Nanobody mutants against a bacterial endonuclease

The target is a bacterial endonuclease: MKTTDWTLYIIEAANGHLYTGITTDLTRRLQQHQSGKGARFFASSQAKQVVYQESYPDRSSASRREAAIKKLSRQAKLDLIASSISQSR

The starting nanobody, numbered sequentially along its chain, is: QWQLVESGGGLVQAGGSLRLSCTASGFTIENFILGWYRQTAGNEREWVAFITSAGNGSYADSVKGRFTISRDNAKNTVYLQMNSLKPEDTAVYYCAAGRALKGLRSWGQGTPVTVSS

In silico complex, binder last:
């Protein structure tokens, strides 16, 4: 059975602000954000880089994670990003 | 194959400065997020700073305003400038490189920093 995975992501804008979203095609979505065709969040500060992502089997689970991440403080988001870089031994 | 090598650690008096370097070999850093971490004996590694591929740095509250992370893609090197050092900054400092999805691709061996009071 083929399913479309949903990606939860965090994008850093040029001013350092963090944007959380979900998508089925992260490459296209990032390009939309960078070209001004995406979220209005980036109207005043350009999308620079995906700094965090997770995969989910359906939109519902991705949306629950998105909501949970949006409730985190900025420091908690930074901790999450830092731990994802340092995973391992 | 892929390696990160930290350097620049040492013994310094409180209030002093050190500049740590981390040079990559076997891969280019251009598209990686780079970070600095530190570890004291008996504790887990603590995040200190990271720098995105676009050059934006982020810092732990304990070092904000005193430490600056930077990158030089042409030299395949990331730096940590540490100013106004305190005894609590004493640790082994590690460089790490990774991407958001896969996490860490490489750790360095660490460079020890001792700040005496």
């Amino acid at each position: 059975m083929k399913t479309t995975d949903w990606t939860l992501y965090i994008i850093e804008a040029a001013n350092g602000h963090l944007y959380t979203g979900i998508t089925t095609d992260l490459t296209r979505r990032l390009q939309q954000h960078q070209s001004g065709k995406g979220a209005r969040f980036f109207a005043s500060s350009q999308a620079k880089q995906v700094v965090y992502q997770e995969s989910y089997p359906d939109r519902s689970s991705a949306s629950r994670r998105e909501a949970a991440i949006k409730k985190l403080s900025r420091q908690a988001k930074l901790d999450l990003i830092a731990s994802s870089i340092s995973q391992s031994r | 194959q892929w390696q990160l090598v930290e350097s620049g650690g040492g013994l310094v008096q409180a209030g002093g400065s050190l500049r740590l370097s981390c040079t990559a070999s076997g891969f280019t850093i251009e598209n990686f997020i780079l970070g600095w971490y530190r570890q004291t004996a008996g504790n887990e590694r603590e995040w200190v700073a990271f720098i995105t591929s676009a050059g934006n740095g982020s810092y732990a509250d304990s070092v904000k305003g005193r430490f600056t992370i930077s990158r030089d893609n042409a030299k395949n090197t990331v730096y940590l400038q540490m100013n106004s050092l305190k005894p609590e900054d004493t640790a082994v400092y590690y460089c790490a490189a990774g991407r958001a999805l896969k996490g860490l691709r490489s750790w360095g061996q660490g460079t020890p920093v001792t700040v005496s009071s």

All structures and binding outcomes here are computational predictions, and none has been measured.

The first mutant has tyrosine in place of Asn56, a CDR2 residue that rests against target Glu12. Following this substitution, the target is predicted to be bound worse than by the starting design, which remains the incumbent. No reliable pose emerges, so contacts cannot explain the drop.

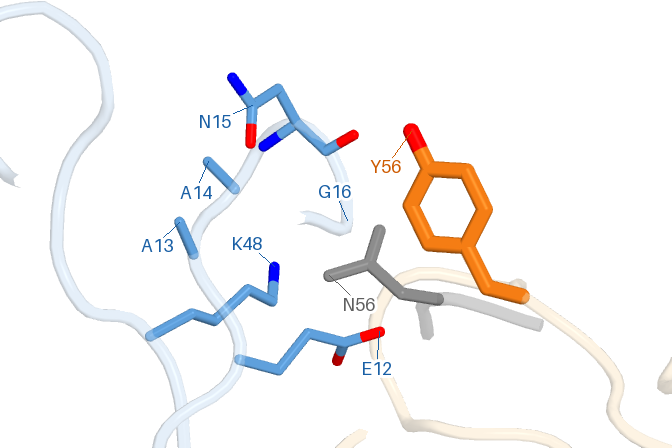
Tyrosine (orange) in place of binder Asn56 (gray), with target Glu12 to Gly16 and Lys48 (blue). Here and below, any dashes link polar atoms that lie close in one sampled model; the description keeps to bonds found in a majority of the models.

Valine goes in place of Ala100, which reaches from CDR3 to target Val51 and Tyr52. This mutant far outperforms the incumbent in predicted binding and replaces it. Valine spans the target strand from Val50 to Gln53, probably because its branched, nonpolar side chain covers surface that a methyl group leaves open. Binder Asn56 also gains a hydrogen bond to the backbone of target Ala14.

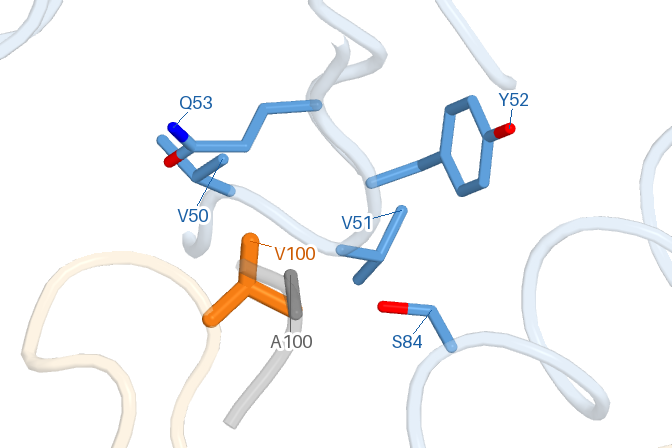
Valine in place of binder Ala100, with target Val50 to Gln53.

The next mutant has tyrosine in place of Ser58, a CDR2 residue touching target Leu78. With the incumbent as the baseline, it raises predicted affinity and is carried forward. Tyrosine keeps the Leu78 contact and adds packing and a hydrogen bond with target Glu12. A ring tipped with a hydroxyl seems to suit a site between a nonpolar residue and an acid.

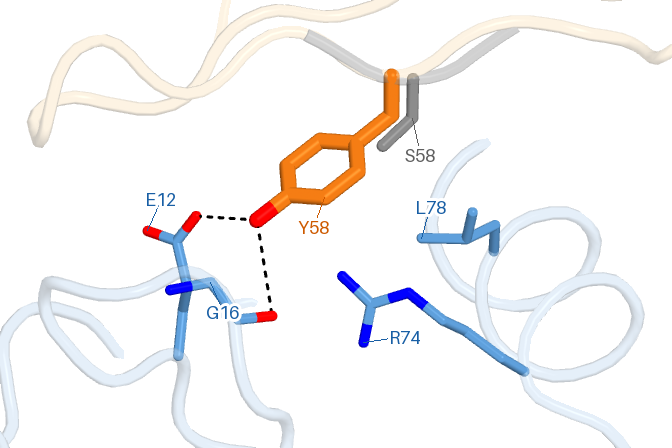
Tyrosine in place of binder Ser58, with target Glu12, Arg74 and Leu78.

Isoleucine goes in place of Ala97 in CDR3, which only grazes target Ile85. Relative to the incumbent, the modelled interaction is weaker. The added bulk makes no firmer contact, while binder Arg105 shifts from target Ser84 toward Ile85 and Ser86, and binder Trp107 loses a hydrogen bond to the Ser86 backbone. The cost may be indirect, through a rearranged loop.

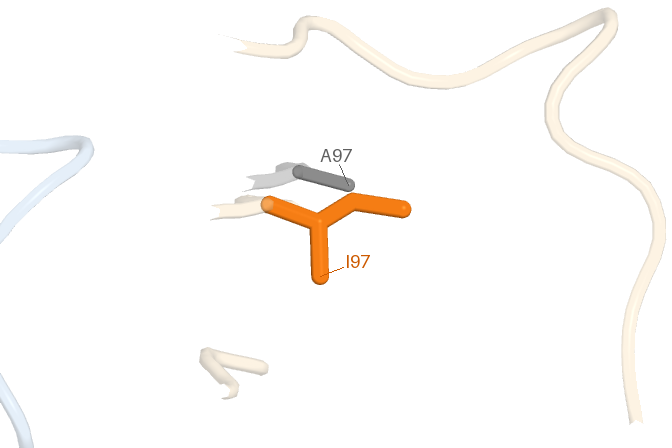
Isoleucine in place of binder Ala97, with no target residue near enough to draw.

One mutant combines tryptophan in place of Ile33, serine in place of Tyr59 and aspartate in place of Gly103. Ile33 lies against target Gln49, Val51 and Ile85, the Tyr59 backbone bonds to target Gln75, and Gly103 brushes target Arg89. Once all three are in the sequence, affinity is expected to be far lower. The complex cannot be modelled with confidence. Tryptophan may be too large for its site, but no single substitution can be blamed.

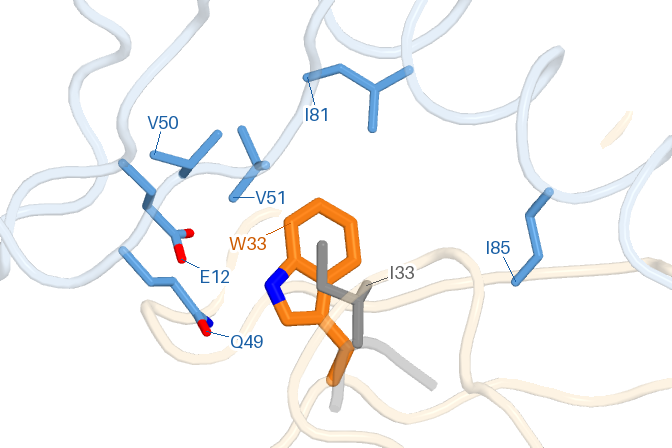
Tryptophan in place of binder Ile33, with target Gln49, Val51, Ile81 and Ile85.

Another has leucine in place of Phe50, phenylalanine in place of Asn56 and arginine in place of Ala96. Phe50 covers Leu78, Ile81, Ala82 and Ile85 on a target helix, Asn56 hydrogen-bonds to target Glu12 and Ala14, and Ala96 grazes target Ile85. Engineered into the incumbent, the three greatly loosen predicted binding. Leucine hardly reaches the helix, and phenylalanine trades both hydrogen bonds for contact with the target's Ala14 to Gly16 loop. Together these losses probably outweigh the arginine's new contacts with target Ile85 to Gln87.

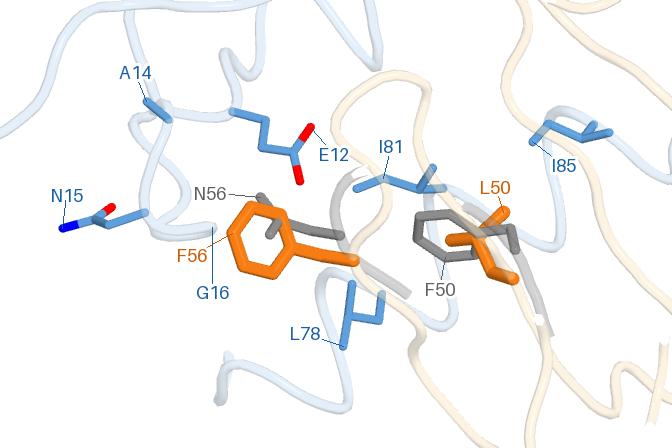
Phenylalanine in place of binder Asn56 and leucine in place of Phe50, with target Glu12, Ala14, Leu78 and Ile85.

Valine goes in place of Thr52, a CDR2 residue that touches and hydrogen-bonds to target Glu12. Following this substitution, the target is predicted to be bound far worse than by the incumbent. Valine only skims target Glu12, Gln49 and Val51. Since it has nearly the shape of threonine, the likely cause is the missing hydroxyl, which leaves a methyl group facing the carboxylate.

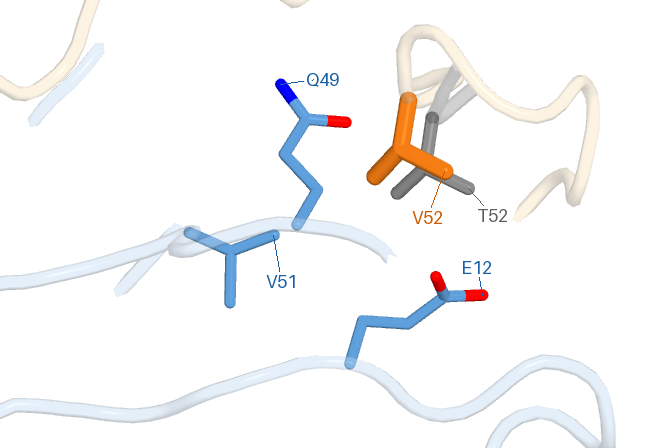
Valine in place of binder Thr52, with target Glu12, Gln49 and Val51.

The next mutant has leucine in place of Gly98, which sits in CDR3 at the edge of contact with target Ile85. It roughly matches the incumbent in computed binding and is not kept. Leucine settles against Ile85, but the gain may be offset by hydrogen bonds shifted or lost at binder Arg105 and Trp107.

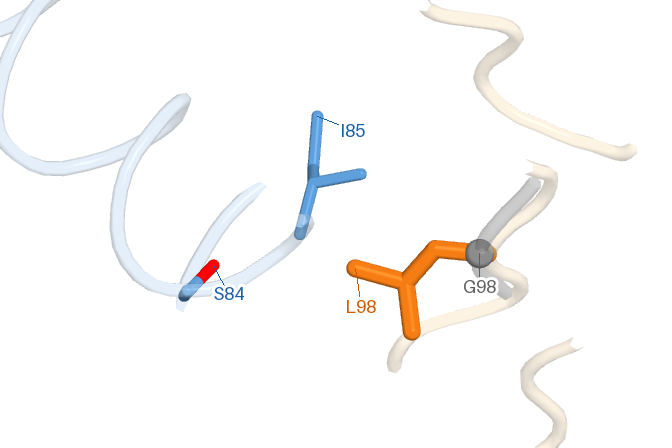
Leucine in place of binder Gly98, with target Ser84 and Ile85.

Leucine goes in place of Phe32, a CDR1 residue that lightly touches target Gln49. Against the incumbent, this lowers predicted affinity. Leucine makes no lasting target contact, and binder Arg105 and Trp107 each lose a hydrogen bond. The ring may therefore support the binder's own loops.

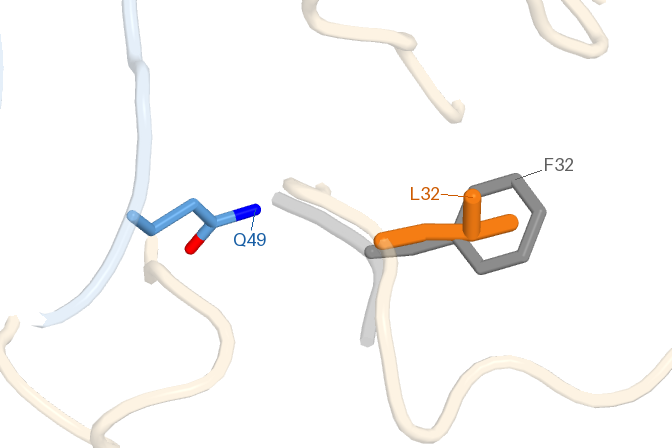
Leucine in place of binder Phe32, with target Gln49.

In CDR2, valine goes in place of Ser53, which hydrogen-bonds to target Gln49 through both backbone and side chain. Relative to the incumbent, it makes the predicted interaction weaker. The backbone bond survives and valine leans on Gln49, but nonpolar contact appears a poor exchange for the hydroxyl's bond.

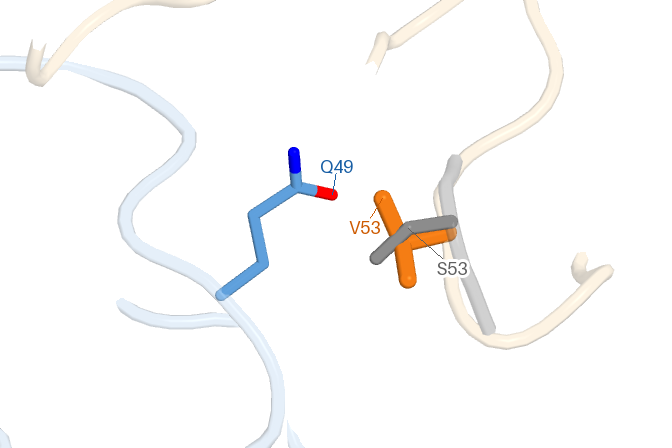
Valine in place of binder Ser53, with target Gln49.

A further mutant has histidine in place of Asn31, lysine in place of Thr52 and valine in place of Ala96. The Asn31 backbone bonds to target Gln49, Thr52 bonds to target Glu12, and Ala96 brushes target Ile85. With these in the sequence, expected affinity is far lower than the incumbent's. No dependable pose is found. Although lysine complements the acid in charge, it may be too long for the threonine's site; its effect is not isolated here.

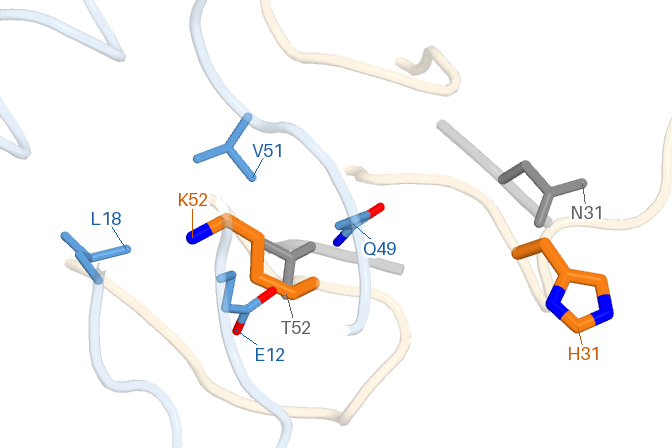
Lysine in place of binder Thr52 and histidine in place of Asn31, with target Glu12, Gln49 and Val51.

In CDR1, threonine goes in place of Asn31, serine in place of Phe32 and leucine in place of Ile33. All three originals meet target Gln49, Phe32 only faintly, and Ile33 also touches target Val51 and Ile85. Built into the incumbent, the set loosens modelled binding. Leucine keeps the isoleucine's partners, but the backbone bond from position 31 disappears, as do bonds from binder Arg105 and Trp107. A shift in loop shape could account for this.

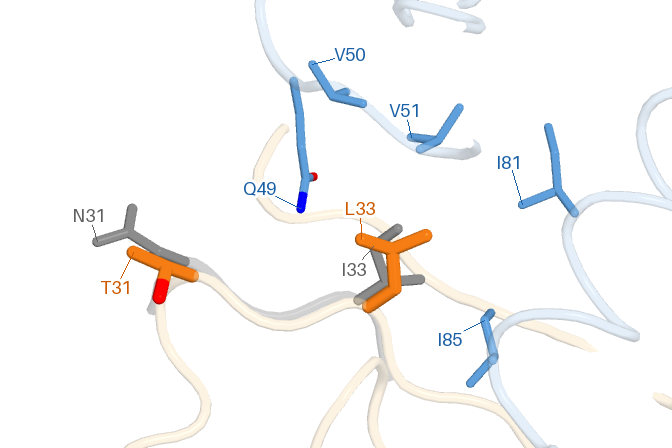
Leucine in place of binder Ile33 and threonine in place of Asn31, with target Gln49, Val51 and Ile85.

Glutamine goes in place of Tyr58, which bridges target Glu12 and Leu78. After this substitution, the target is predicted to be bound far worse than by the incumbent. Glutamine leaves both partners and hydrogen-bonds to target Asp79, while binder Tyr59 loses its backbone bond to target Gln75. As with serine, a polar group without the ring seems unable to span the site.

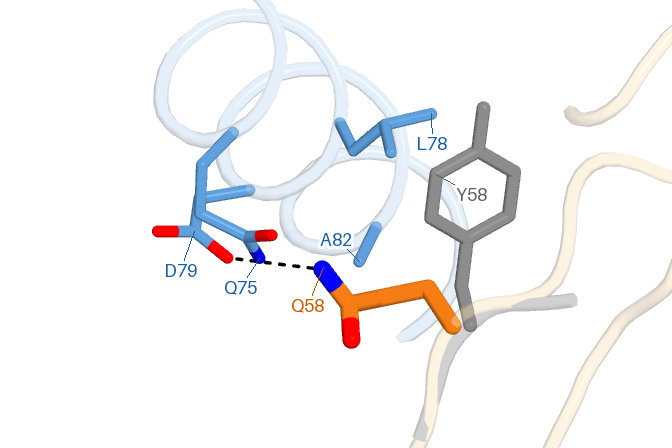
Glutamine in place of binder Tyr58, with the old binder laid onto the new pose beside target Gln75, Leu78, Asp79 and Ala82.

In CDR3, leucine goes in place of Ala96, asparagine in place of Arg99 and leucine in place of Lys102. Ala96 grazes target Ile85, and the other two make no consistent target contact. This mutant outperforms the incumbent in predicted binding, and all three substitutions are carried forward. Leu96 now rests on target Ile85, and binder Val100 gains a backbone hydrogen bond to target Gln53, though binder Phe50 and Arg105 give up some contacts. Better nonpolar packing is plausible, but the other two substitutions may contribute through loop shape or charge.

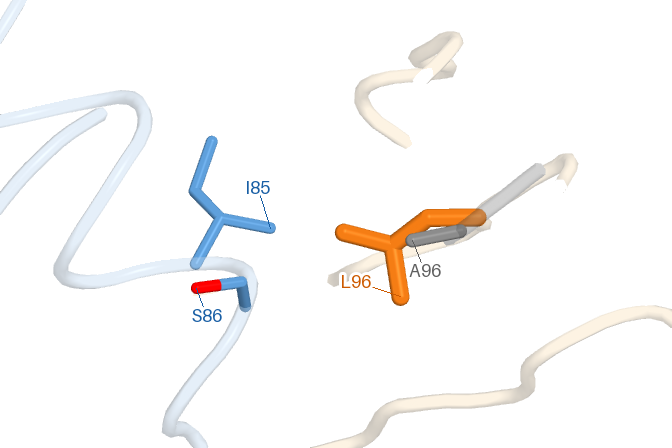
Leucine in place of binder Ala96, with target Ile85 and Ser86.

Histidine goes in place of Arg105, a CDR3 residue that lies along target Ser86 to Ser88 and bonds to the Ser86 backbone. Predicted affinity stays near the incumbent's baseline, and arginine is retained. Histidine preserves both Ser86 interactions and binder Phe50 regains target Ile85, so the arginine's longer reach appears dispensable.

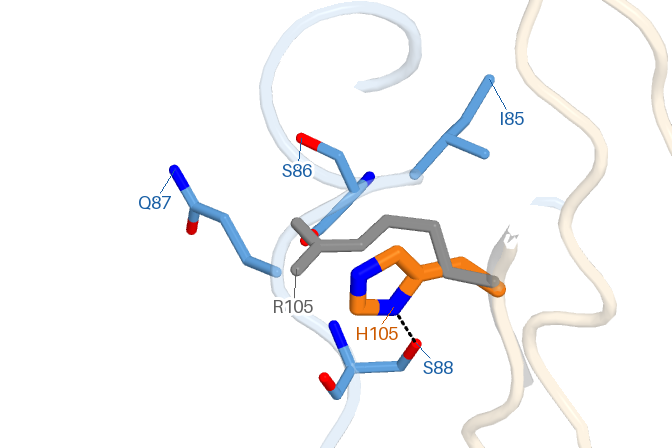
Histidine in place of binder Arg105, with target Ile85 to Ser88.

Another mutant has valine in place of Phe50, tyrosine in place of Asn56 and threonine in place of Arg105. Phe50 covers target Leu78, Ile81 and Ala82, Asn56 bonds to target Glu12 and Ala14, and Arg105 follows target Ser86 to Ser88. Relative to the incumbent, the computed interaction is weaker. Of those target partners, valine keeps only Ala82 and threonine only Ser88, while tyrosine holds the Ala14 bond but leaves Glu12. Thinner coverage of the helix and the acid probably contributes, though the effects cannot be separated.

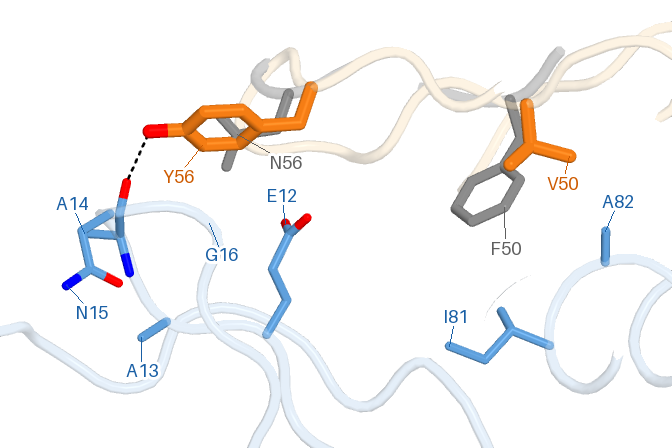
Tyrosine in place of binder Asn56 and valine in place of Phe50, with target Glu12 to Gly16, Ile81 and Ala82.

The best design of the series carries Tyr58, Leu96, Asn99, Val100 and Leu102. Its interface is modelled with confidence, and it is predicted to bind far better than the start. Its sequence is: QWQLVESGGGLVQAGGSLRLSCTASGFTIENFILGWYRQTAGNEREWVAFITSAGNGYYADSVKGRFTISRDNAKNTVYLQMNSLKPEDTAVYYCLAGNVLLGLRSWGQGTPVTVSS

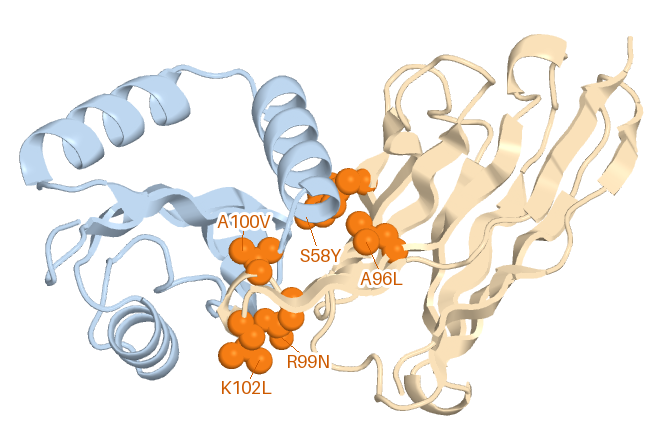
The final complex, with the target pale blue, the binder pale orange and side chains that differ from the start as orange spheres.

The predictions favor a binder that surrounds target Glu12 with hydrogen-bonding side chains. The clearest cases are a compact hydroxyl at binder position 52 and a tyrosine at 58 that also reaches target Leu78, with asparagine preferred over tyrosine at 56. Target Gln49 likewise favors serine over valine at binder position 53.

Elsewhere they favor well-fitted nonpolar side chains, above all valine at binder position 100 against the target's Val50 to Gln53 strand. Binder Ile33, Phe50 and Leu96 cover the target helix from Leu78 to Ile85, though the evidence for each comes only from combined substitutions. Framework residues Tyr37, Trp47 and Trp107 also meet this helix but are not varied. The predictions argue against removing the CDR2 hydroxyls, replacing binder Phe32 with leucine or adding bulk at 97, and less certainly against shrinking binder Phe50 or enlarging Ile33.